# Antibody Fv mutations at the surface of a histidine phosphatase family protein

Target, a histidine phosphatase family protein from Actinomycetota: MELWLIRHALPVRIDGGAAPADPGLAAEGMEQADHLASWWAGFGADRVYSSPMRRAQDTARPLAAALDVEITTVASLREFDAHLPTYIPIEELRADPVAWQEAVDAWLSPEAEDSRQEFRRTVVATIDAIATDHRGERVAVVCHGGVINAYLSQVIDLPGTMFFEPAYTSVSRVLASDGYRQLVSLNETAHLGRLVLPSTAR

Starting Fv: VH: EVQLQQSGPELVKPGASVKMSCKASGYSLIASEINWVKQSHGKSLEWIGRISFRSGNTFYNQKFKGKATLTVDKSSRTAHMELRSLTSADSALYFCVRVYSFQFIANEYWGQGTTVTVSS VL: DILLTQSPAILSVSPGERVSFSCRASQSVDDLLHWYQQRTNGSPRLVIKYAKRLQSGIPSRFSGSGSGTDFTLSINSVESEDIADYYCQQIKSSPWTFGGGTKLEIK

The predicted pose of the binder on its target:
């Protein structure tokens, strides 16, 4: 079977201090989702799975409609920080030496490493179950940058769980069979044409 | 290490107001929110609201709008909750809770609680 | 508001027994559910976050399961230090709400 791991399109920005938020797509994000559907539906897929987050659902909807399939929502496809009030702009952290050191210490801590590995285990179990349920099929999975990194780092046997920044609506493809996973392609964005700028290559 | 020190017990009359404090010690306040929780007789827990030290932005449980007012003072590293128009129903133990969240870290630290007793 | 119903109100068990605490939500909260322990005269402390994730510093005999509307906190082999009240909390929808609690007693 073949997996299409898709990062959601550009969401509306939520300013800091707000309640935990589940933003939908920005206007540009809706255009990205339409481009994804127009290009990738032409190759055909049998199933569409999605994170429950609004930005993932909104991205999956045009693709699922073009494929004439229903969206299956799976809670464990949610991003690692789905409910955290972490909407502090990075520049504010950098401007406060104490806050910046605290953020660096938190990222490098054994607790953060354990949490990243726990998240990876959950994501791997989830996506492998999807692969097992759909032998011989092609399945789109609309999710998040952290989820894609967690799964693909397992597929290519990396010790870390974060190794690249998937572009909005990018497609990464994996061939899956019993006991075997092969990365076919990473971060495909041809459907965006010139919308894929150098910032997504970083 | 994070520590929250809440102000001492309050004995107040019906109709009065009370202002309690929650002093944070530890690393940075910029990434922290203070939540307030009421524990009533019979041990039920109710979320009152939260406030950001960084912005002063508040979000209230609708049940407590007009009853509770949350504020912060960055210079003293202290959050305050004021309860107004007190009744016997407001007699409870009130906790402040520091929530620190960054990337894969989500930690909570609870204060010791402030007892408010409203009596005639 | 999302109502959380905890049952039973009291659990009485012998040391070393397995115990399970039930929490039921009036509507789906996905996995956005926390479990707290509150010992007599103590503050609540987080035990399980996001339905299944063990909080740092909590003994491995504690575990959480469930999603949607039905959730369980389990202790594999109860110890005397586990005597406390246990609460569930949902963080899916504002206002965030707590269950009524379950008291654990040791025979």
């Amino acid at each position: 079977m073949e997996l299409w791991l898709i990062r959601h399109a550009l969401p509306v920005r939520i300013d800091g201090g707000a309640a935990p938020a589940d933003p939908g797509l920005a206007a540009e994000g809706m255009e990205q989702a339409d481009h994804l559907a127009s290009w990738w539906a032409g190759f055909g897929a049998d199933r569409v799975y999605s994170s429950p987050m609004r930005r993932a659902q909104d991205t999956a909807r045009p693709l699922a409609a073009a494929l004439d399939v229903e969206i299956t929502t799976v809670a464990s496809l949610r991003e690692f920080d789905a409910h955290l009030p972490t909407y502090i702009p990075i520049e504010e952290l950098r401007a406060d030496p104490v806050a910046w050191q605290e953020a660096v210490d938190a990222w490098l801590s054994p607790e953060a490493e354990d949490s990243r590995q726990e998240f990876r285990r959950t994501v791997v179990a989830t996506i492998d179950a999807i692969a097992t349920d759909h032998r011989g099929e092609r399945v789109a999975v609309v999710c998040h940058g952290g989820v894609i990194n967690a799964y693909l780092s397992q597929v290519i046997d990396l010790p870390g769980t974060m190794f690249f920044e998937p572009a909005y609506t990018s497609v990464s493809r994996v061939l899956a069979s019993d006991g075997y996973r092969q990365l076919v392609s990473l971060n495909e964005t041809a459907h965006l044409g010139r919308l894929v700028l150098p910032s997504t290559a970083r | 290490e994070v520590q929250l020190q809440q102000s001492g017990p309050e004995l107040v009359k019906p109709g009065a107001s009370v202002k309690m404090s929650c002093k944070a010690s530890g690393y940075s306040l910029i990434a922290s929110e203070i939540n307030w929780v009421k524990q009533s007789h019979g041990k039920s827990l109710e979320w009152i609201g939260r406030i950001s030290f960084r912005s002063g932005n508040t979000f209230y449980n609708q049940k407590f709008k007009g009853k509770a007012t949350l504020t912060v003072d960055k210079s003293s590293r202290t959050a305050h909750m004021e309860l107004r128009s007190l009744t016997s129903a407001d007699s409870a133990l009130y906790f402040c809770v520091r929530v620190y969240s960054f990337q894969f870290i989500a930690n909570e630290y609870w204060g010791q609680g402030t007892t408010v007793t409203v009596s005639s | 508001d999302i109502l959380l119903t905890q049952s039973p109100a009291i659990l009485s068990v012998s040391p070393g027994e397995r115990v399970s605490f039930s929490c039921r939500a009036s509507q789906s909260v996905d996995d956005l559910l926390h479990w707290y322990q509150q010992r007599t005269n103590g503050s609540p402390r987080l035990v399980i976050k996001y339905a299944k994730r063990l909080q740092s510093g909590i003994p491995s005999r504690f575990s959480g399961s469930g999603s949607g509307t039905d959730f369980t906190l389990s202790i594999n082999s109860v110890e005397s230090e586990d005597i406390a009240d246990y609460y569930c909390q949902q963080i899916k929808s504002s206002p965030w709400t707590f269950g009524g609690g379950t008291k654990l007693e040791i025979k």

The site combined target loops (R13–A18, F80–I88) with a largely helical stretch (E92–F119). Structures and effects on binding were all computed, and none was measured. Numbering is sequential along each chain, with antibody residues marked VH or VL. Each mutant was compared with the template, the best design up to that point. The starting Fv had no reliably modelled binding position.

## CDR-H3 and CDR-L2

Predicted binding after VH S101R/F104L was weaker. These CDR-H3 mutations added a positive charge and removed an aromatic ring. Neither model docked reliably, so contacts could not explain the difference, and the template was retained.

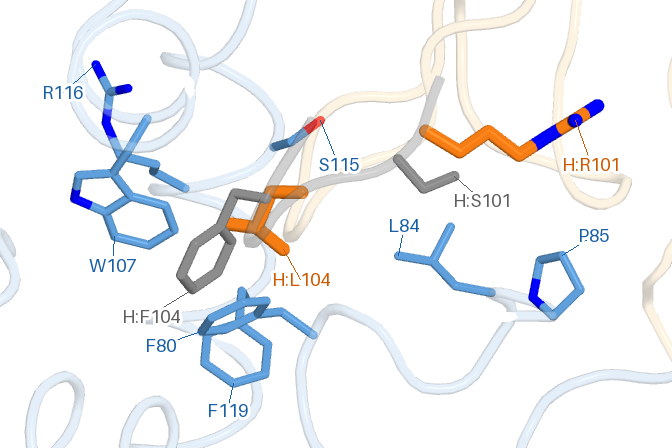
VH S101R/F104L near target F80, L84 and W107, with old side chains gray, new ones orange and target residues blue. Each close-up shows one of several predicted models, with close polar atoms joined by dashes; a bond that most other predictions lack is treated as absent in the text.

The VH Q103F/VL R53K variant showed better predicted binding and became the template. A defined pose emerged, with VH F103 against target F80, A103 and W107, while VL K53 in CDR-L2 grazed target S115. A phenyl ring plausibly suited this hydrophobic patch better than a polar amide, although the mutations were not separated.

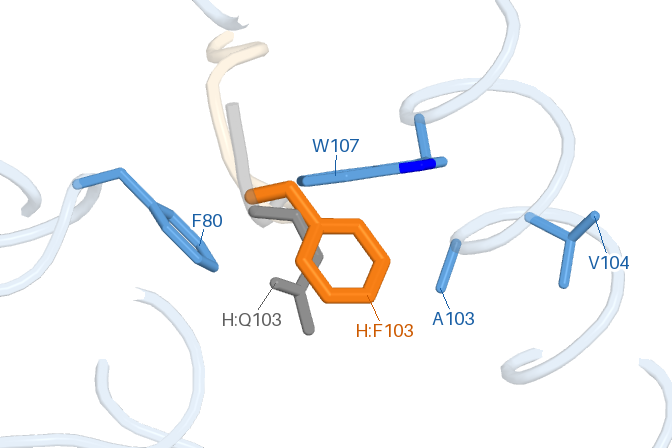
VH Q103F beside target F80, A103 and W107.

In mutant VH F103L, modelled binding was greatly diminished. The pose that had placed the ring against target F80, A103 and W107 became unreliable. Leucine is also hydrophobic, so the patch apparently needed the size or flat face of an aromatic side chain. VH F103 stayed.

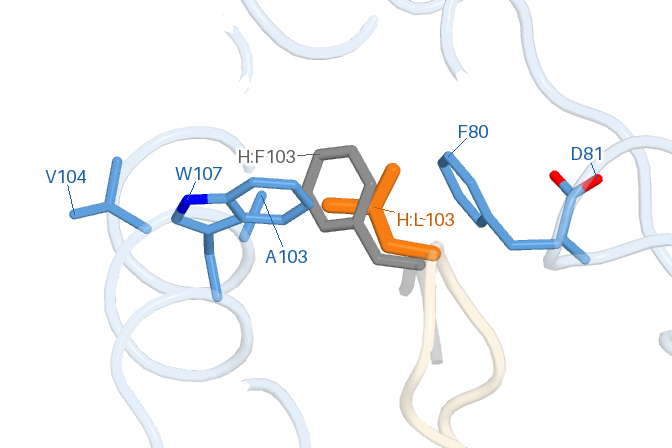
VH F103L beside target F80, A103 and W107.

Predicted affinity following VH I105V turned out higher, and the mutation was kept. Both isoleucine and valine lay against target A106, E111 and A112. The shorter side chain may have fitted more easily, but the unchanged partners left the gain unexplained.

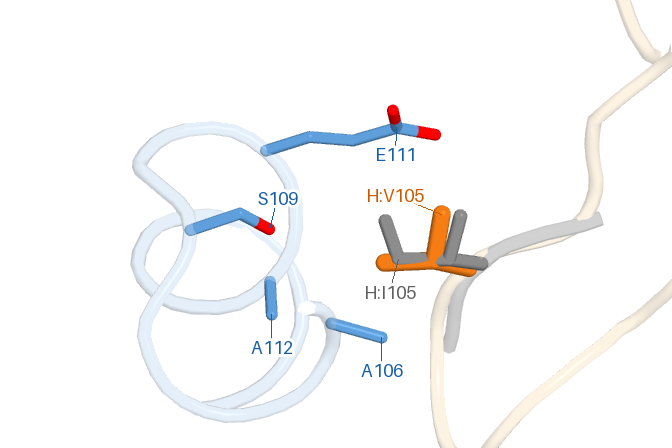
VH I105V near target A106, E111 and A112.

## CDR-H1, CDR-H2 and the CDR-H3 aromatics

Binding after VH I30L/S52R was predicted to be weaker, and the pair was dropped. In CDR-H1, leucine kept contact with target D96 but exchanged A99 for I88. In CDR-H2, serine had brushed target D15, whereas arginine brushed G17, and VH S55 lost its hydrogen bond to D15. The long arginine may have disturbed this loop, though either mutation could have contributed.

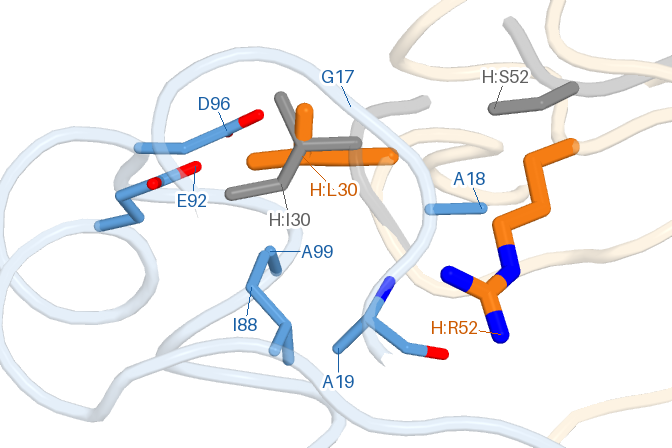
VH I30L/S52R near target G17, I88, D96 and A99.

The VH F104W variant showed poorer computed binding and was rejected. Tryptophan retained phenylalanine's contacts with target F80, W107, S115, R116 and F119 but lost A112. VH S28 also lost its backbone hydrogen bond to target E102, and VH E33 its packing against target T86, suggesting that the larger ring shifted the Fv.

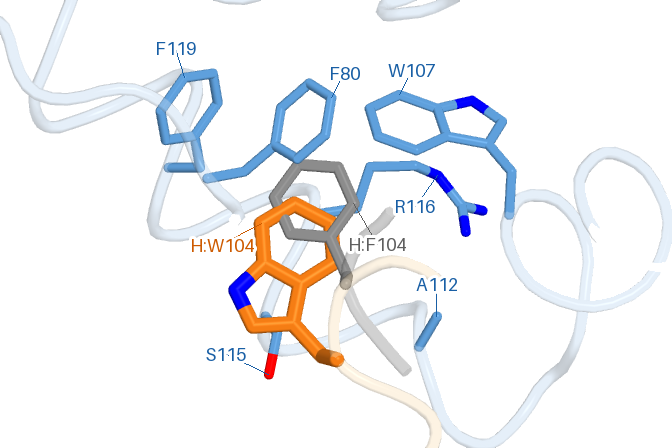
VH F104W among target F80, W107, R116 and F119.

Mutant VH F102L had diminished predicted binding and was set aside. Phenylalanine had spanned target L93, E102, A103 and A106, while leucine reached only L93 and A103. VL Y50 gained contact with target H83, but the VL K49 salt bridge to target E111 and some CDR-H1 packing disappeared. On this template, the ring seemed to help seat the Fv.

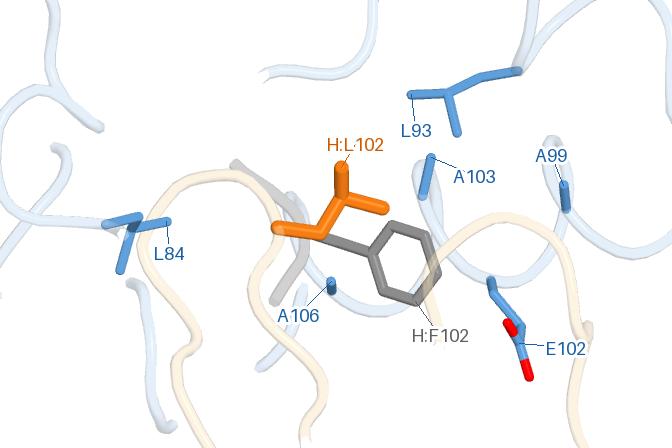
VH F102L beside target L93, E102, A103 and A106.

Modelled affinity following VH I30L/F104W turned out far lower, and the template stood. No dependable pose remained to replace the contacts of VH I30 with target D96 and A99, or of VH F104 with the aromatic patch. The loss exceeded that from VH F104W alone, suggesting that leucine compounded a poor fit.

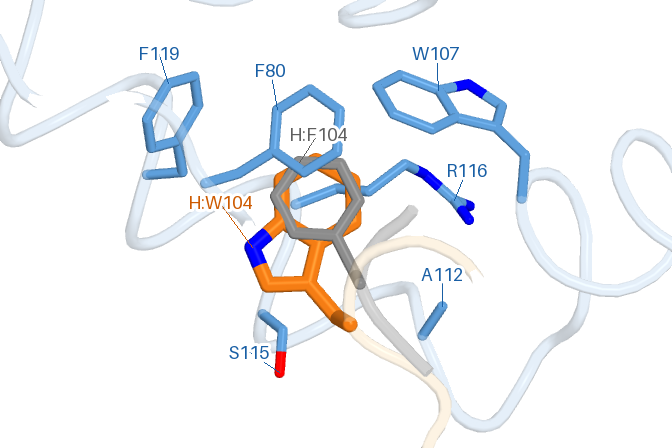
VH F104W near target F80, W107 and F119.

Predicted binding after VH S32H was weaker, so serine stayed. This CDR-H1 position had made no persistent target contact, and histidine only skimmed target E102. So slight a contact did not explain the loss.

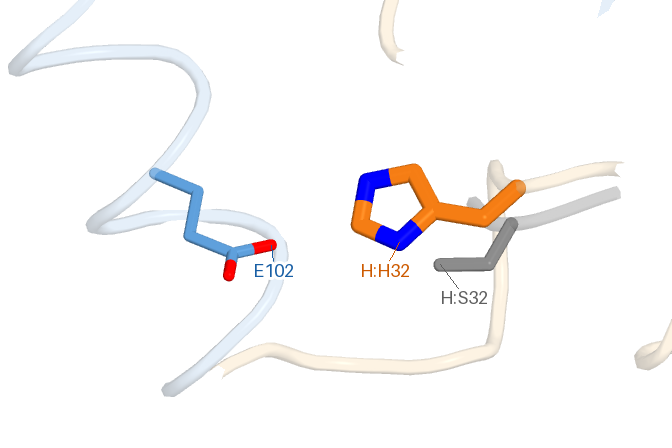
VH S32H near target E102.

## The CDR-H3 flanks and the loop-facing surface

The VH S101E/A106I variant showed better modelled binding and was carried forward. Glutamate retained serine's contact with target L84 but lost its hydrogen bond to T86. Isoleucine made no lasting contact where alanine had grazed target L84 and E111. Elsewhere, VH E33 gained a hydrogen bond to target T86, VH S28 traded its bond to target E102 for one to D96, and VH R50 met target P85. The benefit therefore appeared indirect and could not be assigned to either mutation.

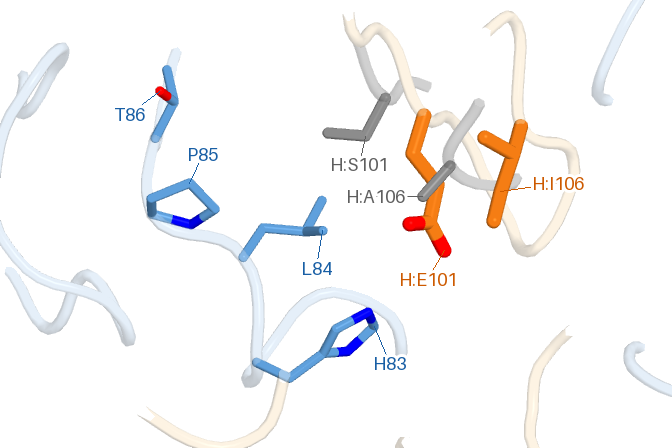
VH S101E/A106I near target H83, L84, P85 and T86.

In mutant VH R54K/VL S94A, predicted binding was enhanced, and both mutations joined the template. Like arginine, lysine lay against the positively charged target R13, but its salt bridge went to E92 instead of D15. In CDR-L3, alanine replaced a hydrogen bond to the target A19 backbone with nonpolar contact at A18. VH I30 gained a backbone hydrogen bond to target R13, while VH N57 lost one to the target D15 backbone. The individual contributions remained unresolved.

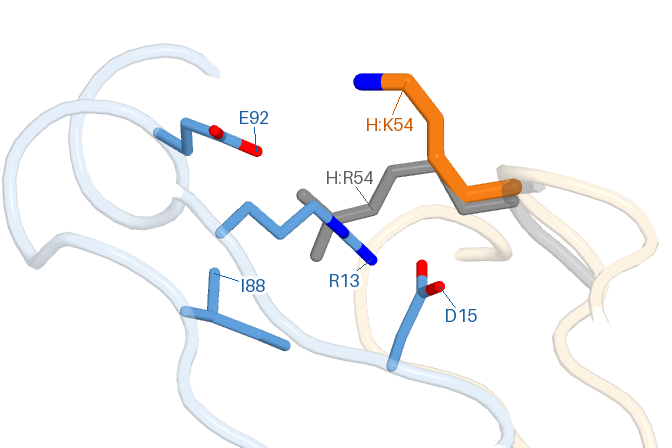
VH R54K among target R13, D15 and E92.

Computed affinity following VH I30L was essentially unchanged, and isoleucine was retained. Leucine preserved the backbone hydrogen bond to target R13 and contact with D96, but touched E92 instead of A99. The VH K54 salt bridge to target E92 was lost, suggesting that this bridge was not essential.

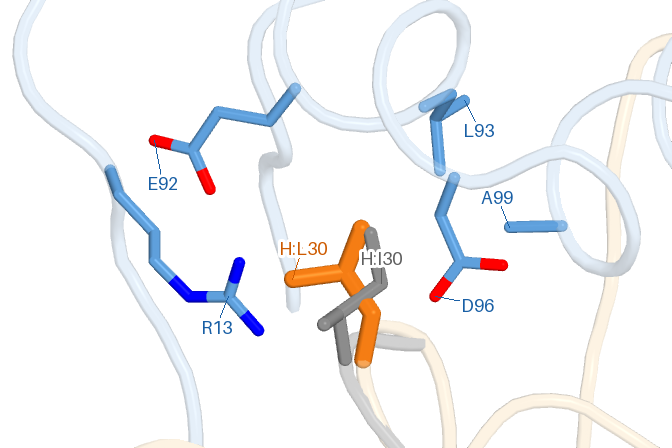
VH I30L near target R13, E92, D96 and A99.

Binding after VH S52R/Y100R was predicted to be much weaker, and the pair was discarded. VH R52 replaced serine's hydrogen bond to target D15 with a salt bridge, and VH R100 replaced tyrosine's packing against target E102 with another. However, VH R52 also approached the like-charged target R13, and VH I30 lost its backbone bond to that residue. Repulsion, crowding or loss of the tyrosine ring may have outweighed the new charge pairs.

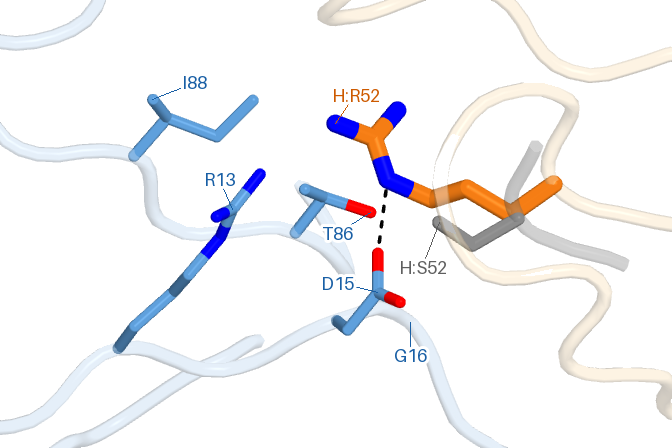
VH S52R near target R13, D15 and T86.

## Around VH position 28

The VH S28Y/VL W96M variant showed poorer predicted binding and was not adopted. Serine had hydrogen-bonded to target D96 and nestled against V98 and A99, whereas tyrosine rested on P97. In CDR-L3, methionine lost tryptophan's contacts with target A18 and P85. Neighboring residues gained some contacts, but VH F59 lost its backbone hydrogen bond to target G16. Either added bulk in CDR-H1 or lost bulk in CDR-L3 could have been responsible.

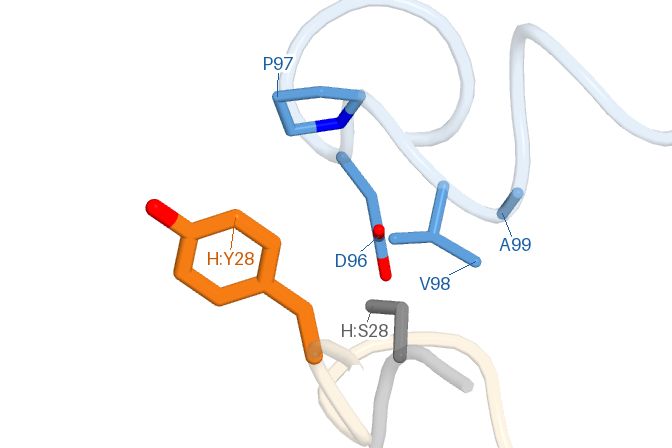
VH S28Y beside target D96, P97, V98 and A99.

In mutant VH S28T/F102L, modelled binding was roughly preserved, and the template was unchanged. Threonine reproduced serine's contacts with target D96, V98 and A99. Leucine touched target L93 and A103, where phenylalanine had covered A103, A106 and W107. VH F103 shifted toward target A103 and A106, away from R116 and M162. That shift or the threonine may have compensated, so the earlier cost of VH F102L appeared to depend on context.

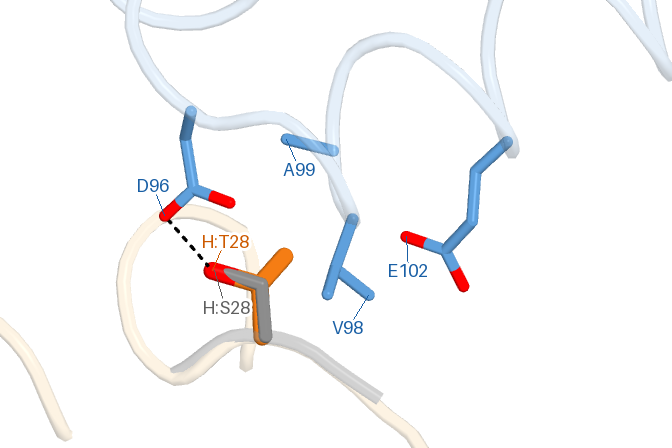
VH S28T beside target D96, V98 and A99.

## The complete interface

The best design carried VH R54K/S101E/Q103F/I105V/A106I and VL R53K/S94A. It had a confidently modelled interface and far stronger predicted binding than the starting Fv.

Its sequence: VH: EVQLQQSGPELVKPGASVKMSCKASGYSLIASEINWVKQSHGKSLEWIGRISFKSGNTFYNQKFKGKATLTVDKSSRTAHMELRSLTSADSALYFCVRVYEFFFVINEYWGQGTTVTVSS VL: DILLTQSPAILSVSPGERVSFSCRASQSVDDLLHWYQQRTNGSPRLVIKYAKKLQSGIPSRFSGSGSGTDFTLSINSVESEDIADYYCQQIKSAPWTFGGGTKLEIK

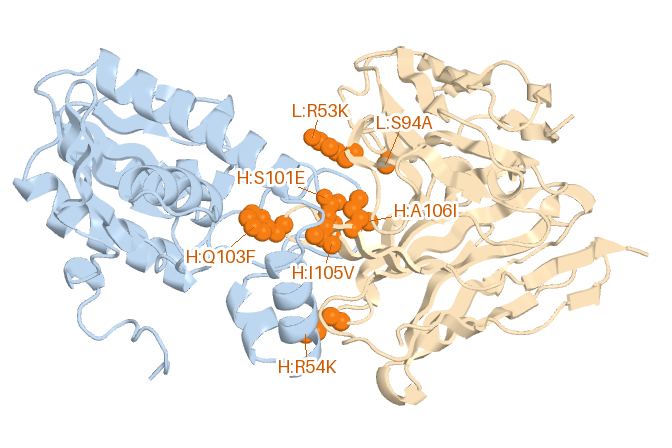
The whole complex, with the target pale blue, the Fv pale orange and side chains that differ from the start shown as orange spheres.

## What the predictions favor

The predictions favored an aromatic CDR-H3 against target F80, W107 and F119. VH 103 needed phenylalanine rather than leucine, and VH 104 did better with phenylalanine than tryptophan. Phenylalanine was also the safer choice at VH 102, and valine outperformed isoleucine at VH 105.

Around this core, the best model used small polar side chains: VH S52, S55 and N57 bonded to target D15, and VH S28 to target D96. VH E33 and R50 bonded to target T86, and VL W96 covered target A18 and P85. Salt bridges joined VH K54, VH R98, VL K49 and VL K53 to target E92, E102, E111 and E118, respectively. None of these positions was mutated alone, so their individual importance remained uncertain.

The predictions argued against histidine at VH 32 and, from paired mutations only, against arginine at VH 52 and the VH S28Y/VL W96M combination. Overall, they favored closely fitted aromatic rings and compact hydrogen-bonding residues over extra bulk or added salt bridges.